# Designing a minibinder against adenosylcobinamide kinase

A tryptophan on a loop was the most distinctive residue of this site on adenosylcobinamide kinase from Eubacteriales. The site also held tyrosines, a glycine-rich loop, and both acidic and basic side chains. All structures and binding effects described here were computed, and none was tested by experiment.

Target sequence: MFTLVIGGAASGKSEYAESRVVRLPGRRIYLATMRPWDQECRARIARHRRLRQDKGFETLERYTDLAGAEVPAGANVLLECMSNLTANELYDPEGGGQEAVLRGVDALLARCGHLTVVTNEVFSGGTACEEDTLRYLRALARINRLLAARADTVAEVICGLPNYLKGGPLP

Starting binder, 67 residues: MSRAVEILASRLSSYLSSGDPPIRLLAALFLARFLDDDDDDDDEPDRERVERFMRRFREAVRELRRQ

Computed backbone of the complex, before any changes:
């Protein structure tokens, strides 16, 4: 089973995604893709790890090549987030581009009991952006569309409330 | 996505096209973090939020260059 959770900044998408995974029986793996590059980032990571640990999540940090992640078979995985993973795969010297993102998701689907992926909405703005800026935003938008096609459930979270674009809430 | 994301992306554009791979990655990470900023206070005006991220980004670049 594959659930895609989409939302903007301050949408409540992370809290919603966590609330759905904690209802599932079995092991809970939080697959963290945020690379710690400054002190504020490290503090955010540590704060969120503590909050999730209280909900029974085990944290696995992986920044690229999710096909190689050591996820227990049958585990319920929460991947946060596609924005960070896409940036890592496109710009990290060890990254494998958009194809590595999709290959990683397919590998997780084959291994997980339930995969939940958090991503961000992307709009093409009316401003003149540099081509390299558009490269990242276009890549994320394309990945989101391809993941939505793969997912059994797609929930858009607005103001903490899910709007099901595909499928619906599971008991 | 808000207009704030477009403003930040524009401010980071030269860094996203930098010839220095660590700088390109850092710029992309800051843009990704801004998109995923789900825990922060929503009272902050877009311009001030962008400037806060640009200050942090510039400091991170300075730290990279010391290494």
């Amino acid at each position: 089973m594959f659930t895609l959770v989409i939302g903007g900044a301050a949408s409540g998408k992370s809290e919603y995604a966590e609330s759905r995974v904690v209802r599932l029986p079995g092991r809970r793996i939080y697959l963290a893709t945020m690379r710690p590059w400054d002190q504020e980032c490290r503090a955010r990571i540590a704060r969120h790890r503590r909050l999730r640990q209280d909900k029974g999540f085990e944290t696995l940090e992986r920044y690229t090549d999710l096909a190689g992640a050591e996820v227990p078979a049958g585990a319920n995985v929460l991947l946060e987030c596609m924005s960070n993973l896409t940036a890592n795969e496109l710009y990290d010297p060890e990254g494998g581009g958009q194809e590595a993102v999709l290959r990683g998701v397919d590998a997780l689907l084959a291994r997980c009991g339930h995969l939940t992926v958090v991503t961000n909405e992307v709009f093409s703005g009316g401003t003149a952006c540099e081509e390299d800026t558009l490269r990242y935003l276009r890549a994320l938008a394309r990945i989101n569309r391809l993941l939505a096609a793969r997912a059994d459930t797609v929930a858009e979270v607005i103001c903490g409330l899910p709007n099901y674009l595909k499928g619906g809430p599971l008991p | 996505m808000s207009r704030a994301v477009e403003i930040l992306a524009s401010r980071l554009s030269s860094y996203l096209s930098s010839g220095d791979p660590p700088i390109r990655l850092l710029a992309a990470l800051f843009l990704a973090r801004f998109l995923d900023d789900d825990d922060d206070d929503d009272d902050e005006p877009d311009r001030e939020r962008v400037e806060r991220f640009m200050r942090r980004f510039r400091e991170a670049v300075r730290e990279l260059r010391r290494q």

In the starting model, binder helix 1 lay against target Y91, E130, D132 and T133. Helix 2 ran past target Y91 and W37 toward K13 and led into an acidic loop, while R56 in helix 3 formed salt bridges with target D38 and E40. Each round made a change to the binder in the template, meaning the best design so far.

1. The D38E mutant was predicted to bind the target about as well as the template did, and the change was not kept. Binder D38, in the acidic loop, had hydrogen-bonded to the backbone of target S11 and G12 and formed a salt bridge with target K13. The longer glutamate rested against target R44 instead. New packing elsewhere, including binder A28 against target A87, may have offset the lost polar contacts.

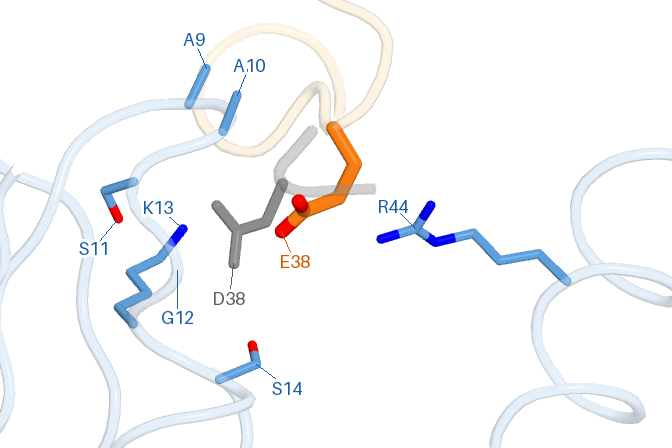
D38E, with the old side chain in gray, the new one in orange, and target residues including S11, G12, K13 and R44 in blue. Throughout, dashed lines are the polar contacts of just the one model drawn; the text follows the consensus of the predictions, so the two can differ.

2. Carrying S13Y, the binder formed a weaker predicted interaction than the template, so serine stayed. In helix 1, the serine had sat against target E130, whereas the tyrosine only grazed target D132 and T133. The ring was probably too bulky to settle where the small side chain had fitted.

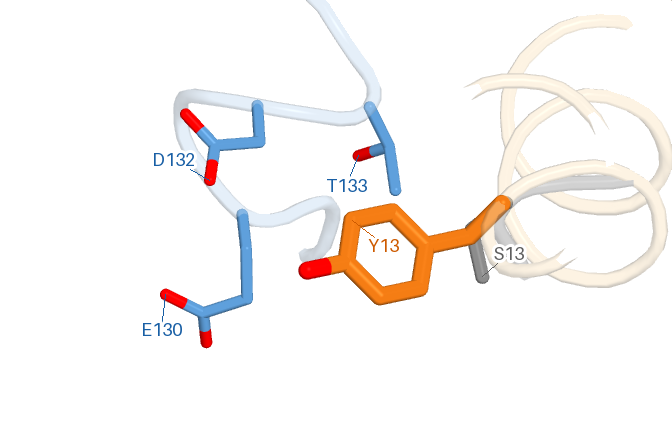
S13Y with target E130, D132 and T133.

3. The modeled complex suggested that L29S tightened binding, and the mutant became the template. The leucine, in helix 2, had lain against target R35 and W37. Serine kept the contact with W37 and added a hydrogen bond to it, while binder L25 also reached that tryptophan and binder R33 met target M34. Tryptophan offers a polar NH as well as a broad nonpolar face, so a small hydroxyl side chain may have supplied a partner while leaving room for its neighbors.

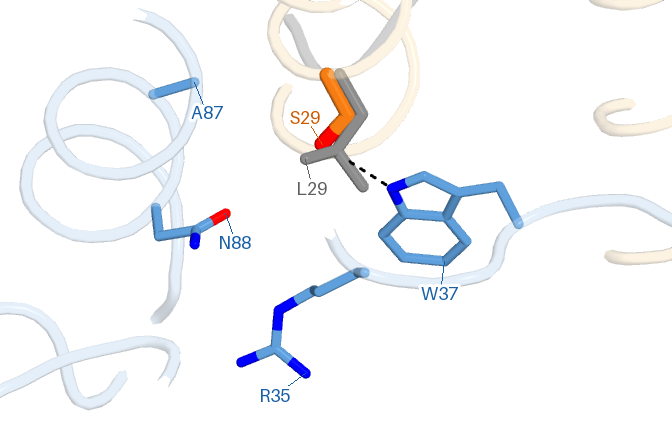
L29S with target R35, W37, A87 and N88.

4. After S10D, predicted affinity held, and the template was unchanged. Binder S10, in helix 1, had made no lasting contact with the target, and the aspartate only brushed target C129 and T133. The position seemed too peripheral for the added charge to find a partner.

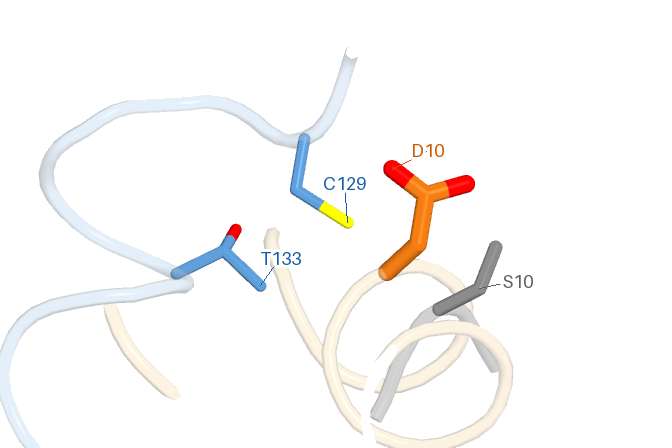
S10D with target C129 and T133.

5. The L26W mutant was expected to bind less avidly than the template and was set aside. Both side chains at this helix 2 position leaned on target W37. With the larger one, however, binder S29 lost its hydrogen bond to W37. The extra bulk may have disturbed the fit around the target tryptophan, at a cost that new backbone hydrogen bonds between helix 2 and target R44 did not repay.

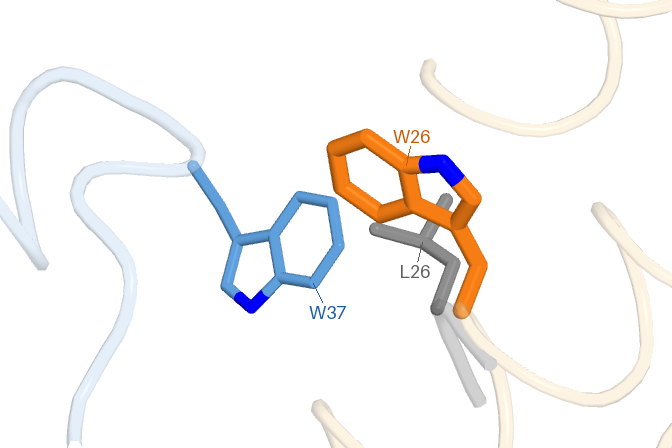
L26W with target W37.

6. With S13A, the binder formed a modeled interaction that roughly matched the template's, and the change was not adopted. In this template binder S13 only skimmed target T133, while alanine settled against target E130. Taken with round 2, this suggested that small size mattered more here than the hydroxyl.

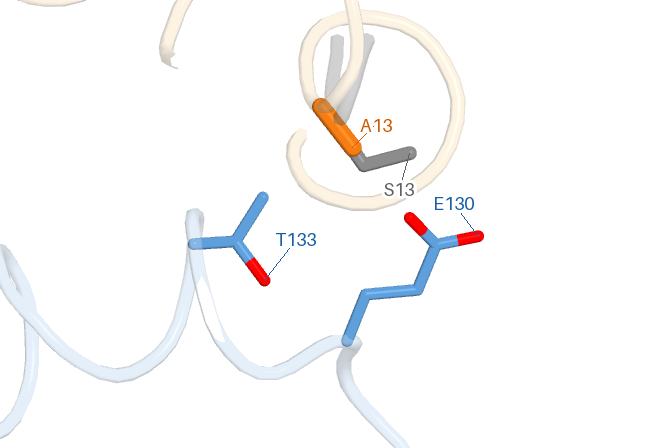
S13A with target E130 and T133.

7. The model indicated that D38E, now on the template containing S29, left binding essentially unchanged, so aspartate stayed. Binder D38 had made only glancing contact with target S14. Glutamate formed salt bridges with target R44 and R47 and a hydrogen bond to target H48, but binder L16 lost its packing against target T133. Exposed charge pairs compete with water, which may explain why the new ones brought no net gain.

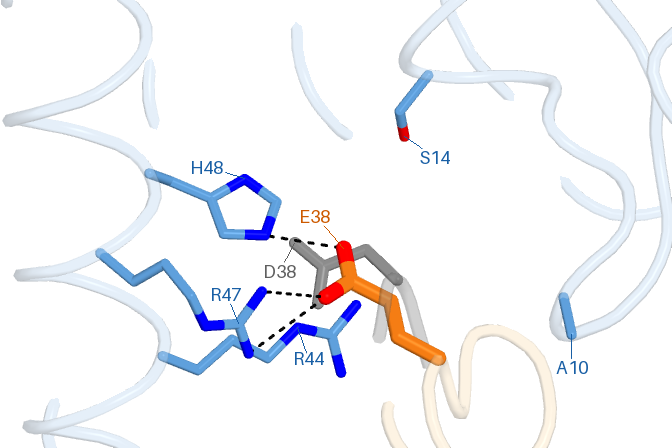
D38E with target A10, S14, R44, R47 and H48.

8. Following R49H, computed affinity stayed about level, and the template was retained. Binder R49, in helix 3, had scarcely reached target A9, and histidine had no steady partner on the target. Elsewhere, target R44 lost both its salt bridge with binder D39 and its unfavorable closeness to binder R33, effects that may have canceled.

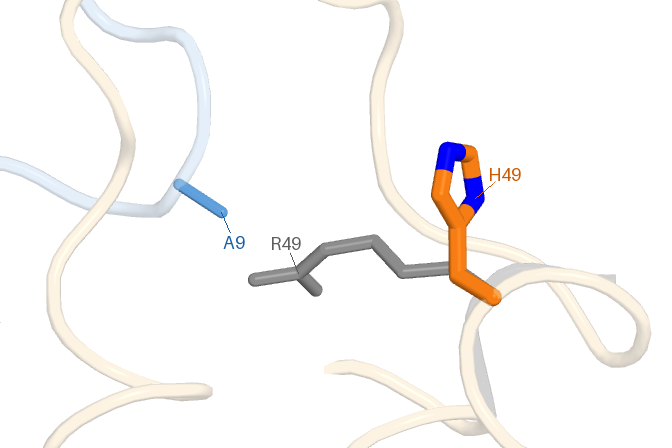
R49H with target A9.

9. The E6R mutant was predicted to bind much as the template did and was not carried forward. The glutamate, in helix 1, had hydrogen-bonded to target T127, whereas arginine lightly touched target A128 and C129. Binder M1 gained packing against target C129 and L137. Tolerance of a full charge reversal suggested that this edge of the interface had little preference for either sign.

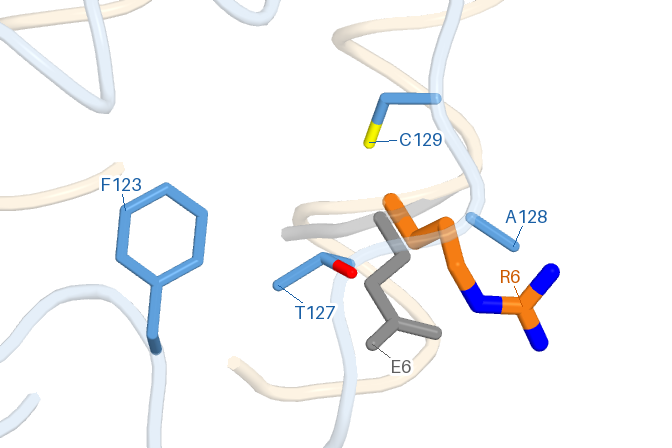
E6R with target F123, T127, A128 and C129.

10. Carrying A60N, the binder formed a stronger predicted interaction than the template, and the change was kept alongside L29S. The alanine, in helix 3, had had no stable contact with the target. Asparagine reached target D38, lying against it and forming a hydrogen bond, as suits an amide next to a carboxylate. Binder D36 also gained a salt bridge with target R44, and binder R33 no longer sat close to that like charge. The benefit may have come from both the direct bond and these rearrangements.

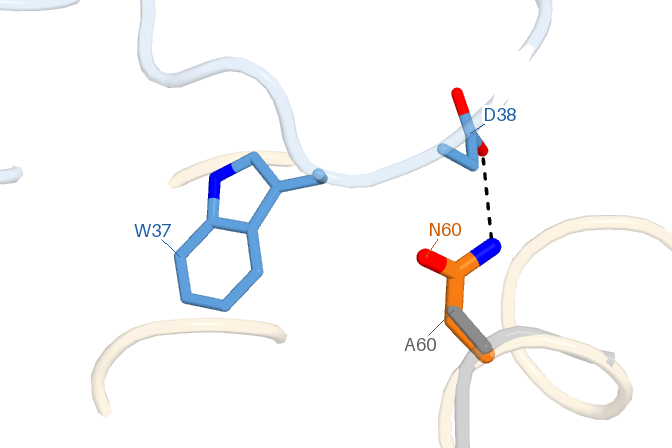
A60N with target W37 and D38.

11. The modeled complex suggested that R49N loosened binding relative to the template, so arginine stayed. Like histidine in round 8, asparagine gave up only a faint contact with target A9, which did not explain the decline. An indirect effect was possible, since the salt bridges from binder R33 to target D38 and from binder D36 to target R44 disappeared.

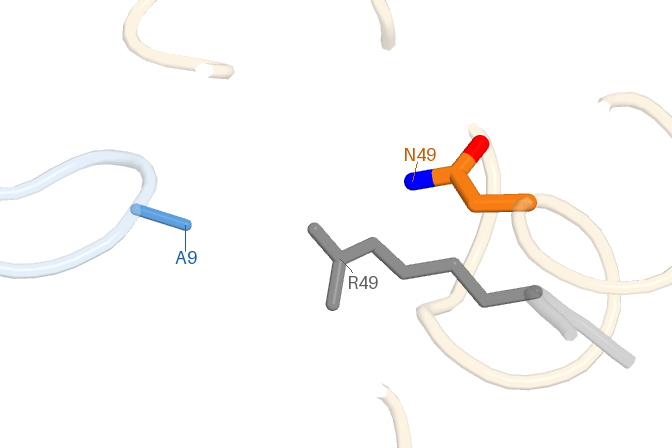
R49N with target A9.

12. As a result of N60P, predicted affinity fell sharply, and the change was discarded. The hydrogen bond to target D38 was lost, and proline made only marginal contact with target W37 and D38. Proline also lacks the backbone NH that a helix uses for its own hydrogen bonds, so distortion of helix 3 probably added to the loss.

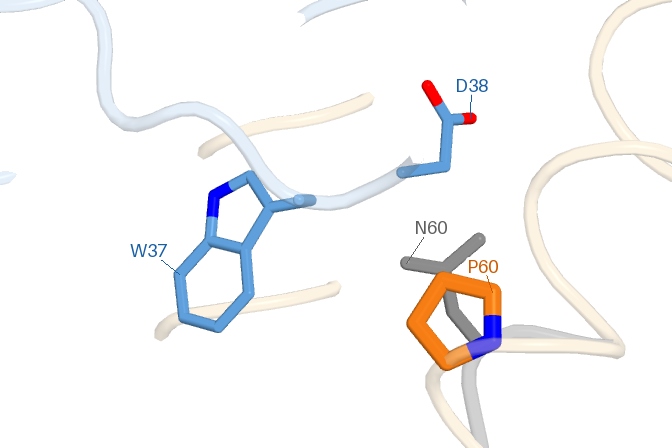
N60P with target W37 and D38.

13. The L25V mutant was expected to bind far less avidly than the template and was dropped. From helix 2, the leucine had spanned target R35, W37, Y91 and D92, linking separate stretches of the target chain. Valine retained only W37 and Y91, and farther along the helix binder D36 lost its bonds to target R44. The shorter, beta-branched side chain, which is also less suited to a helix, apparently could not fill the same space.

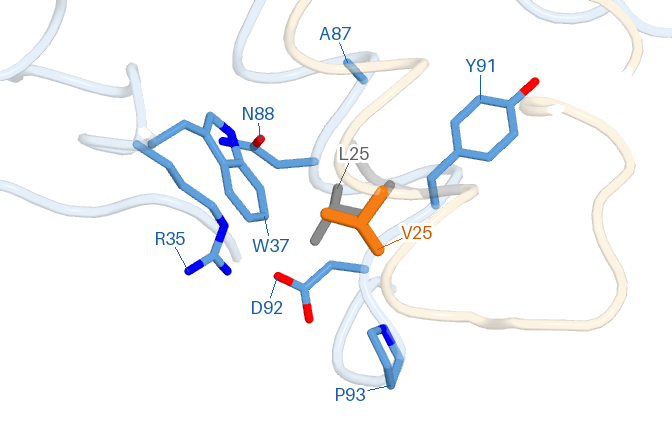
L25V with target residues including R35, W37, Y91 and D92.

14. With R24I, the binder's modeled interaction was weaker than the template's, and arginine was retained. In helix 2, the arginine had only grazed target Y91, while isoleucine packed against it. That local gain did not account for the outcome. The cost may have arisen elsewhere, as binder A28 came away from target A87 and binder R33 lost its salt bridge with target D38.

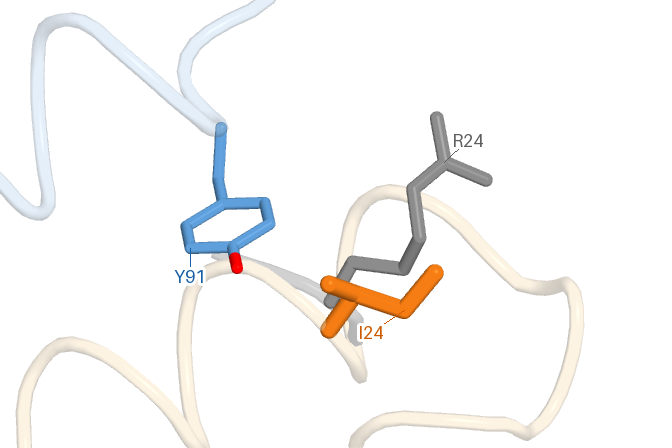
R24I with target Y91.

15. The model indicated that D36E made little difference to binding, and the template stood. At the end of helix 2, the aspartate had formed salt bridges with target K13 and R44 and lain against target C81 and N120. Glutamate kept the C81 contact, met target S83 and hydrogen-bonded to target N84. The longer acid seemed to trade one set of polar partners for another of similar worth.

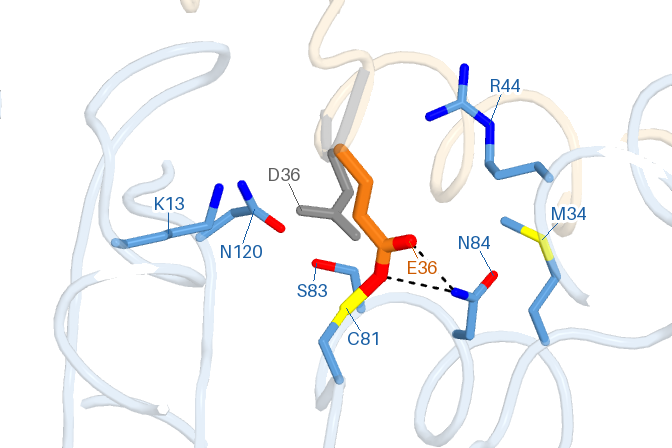
D36E with target residues including K13, R44, C81, S83, N84 and N120.

16. As a result of L16W, computed affinity decreased, so leucine stayed. Binder L16, in helix 1, had rested on target Y91. Tryptophan added a hydrogen bond to Y91 and spread over target D132, T133 and Y136, so its own contacts did not explain the decrease. Fitting the large ring may have shifted the binder, since binder R33 lost its salt bridge with target D38 and binder D36 left target N120.

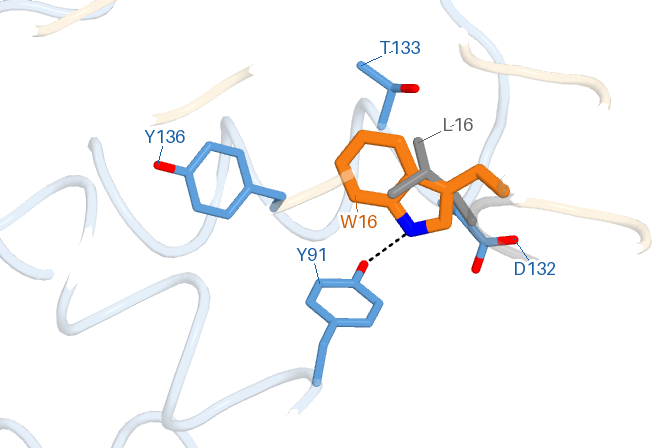
L16W with target Y91, D132, T133 and Y136.

17. The R33N mutant was predicted to bind more avidly than the template and replaced it. The arginine, in helix 2, had formed salt bridges with target D38 and E40 and touched target C41. Asparagine instead lay against target M34 and hydrogen-bonded to target N84. Binder S13 and L16 also regained packing against target E130 and T133, respectively. A compact, neutral amide may have been easier to bury here than a long, charged side chain, even at the price of the salt bridges.

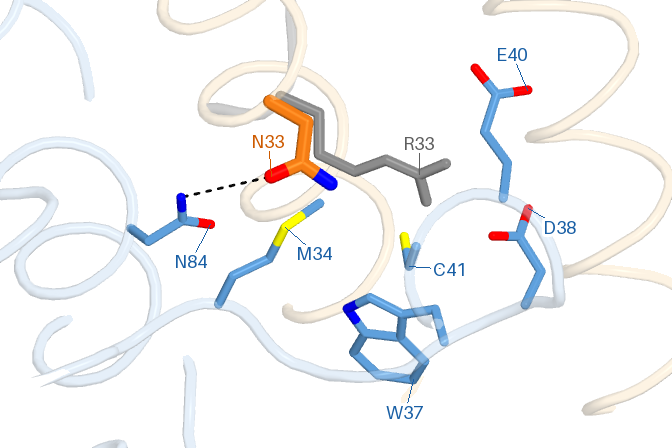
R33N with target M34, W37, D38, E40, C41 and N84.

18. Carrying N60W, the binder formed a weaker predicted interaction than the template, and asparagine was kept. Tryptophan lay against target W37 and D38 but lacked the hydrogen bond that asparagine had made to D38. As with alanine and proline at this position, the result suggested that the target carboxylate favored a well-placed polar partner over nonpolar contact.

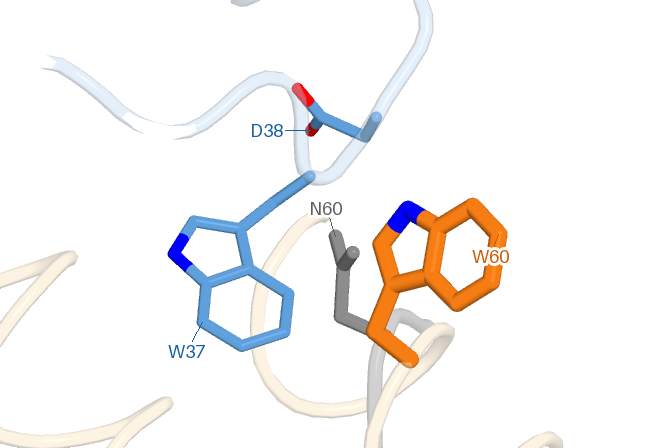
N60W with target W37 and D38.

19. The modeled complex suggested that E6R, repeated on the current template, did not appreciably alter binding, and it was not adopted. Glutamate had skimmed target G126, A128 and C129, while arginine settled against C129. Elsewhere, binder D38 gained a hydrogen bond to target H48, and binder R52 lost its salt bridge with target E40. As in round 9, the charge at this position seemed to matter little.

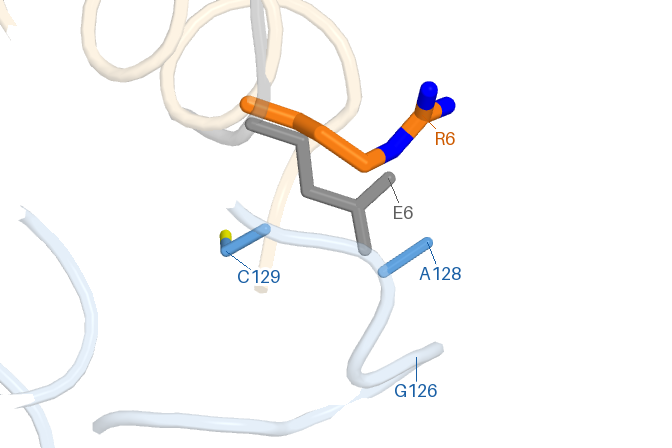
E6R with target G126, A128 and C129.

The best design was the one from round 17, carrying L29S/R33N/A60N. It was predicted to bind far better than the starting binder, and its interface was modeled with confidence.

Final sequence: MSRAVEILASRLSSYLSSGDPPIRLLAASFLANFLDDDDDDDDEPDRERVERFMRRFRENVRELRRQ

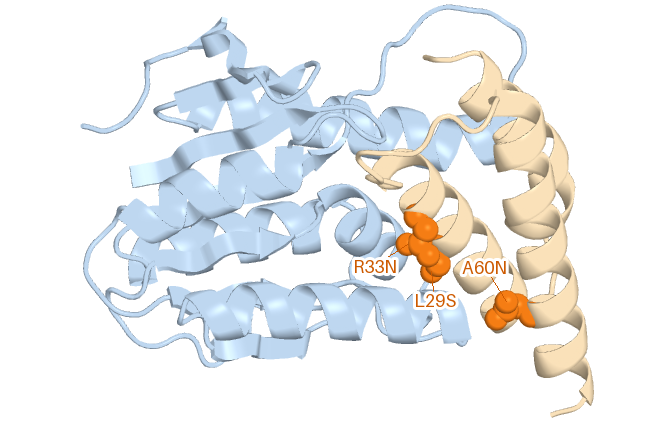
The final complex, with the target in pale blue, the binder in pale orange and the L29S/R33N/A60N side chains as orange spheres.

Overall, the predictions favored a binder that surrounded target W37 and Y91 with well-fitted nonpolar side chains. Binder L25, L26, F30 and L64 met W37, while binder L16, L25 and A28 met Y91, and position 25 appeared to need the reach of leucine. Beside this packing, the models preferred short, neutral hydrogen-bonding residues: serine at binder position 29 for target W37, asparagine at 33 for target N84, and asparagine at 60 for target D38.

Charge pairs completed the modeled interface. Binder D36 faced target K13 and R44, though glutamate served about equally through other contacts, and binder R52 and R56, which were never varied, paired with target E40. Binder position 13 suited a small residue, and the changes tried at 6, 10 and 38 made little predicted difference.

The predictions disfavored large aromatics at binder positions 13, 16, 26 and 60, isoleucine at 24 and asparagine at 49, even where these added contacts. They weighed most heavily against valine at 25 and proline at 60.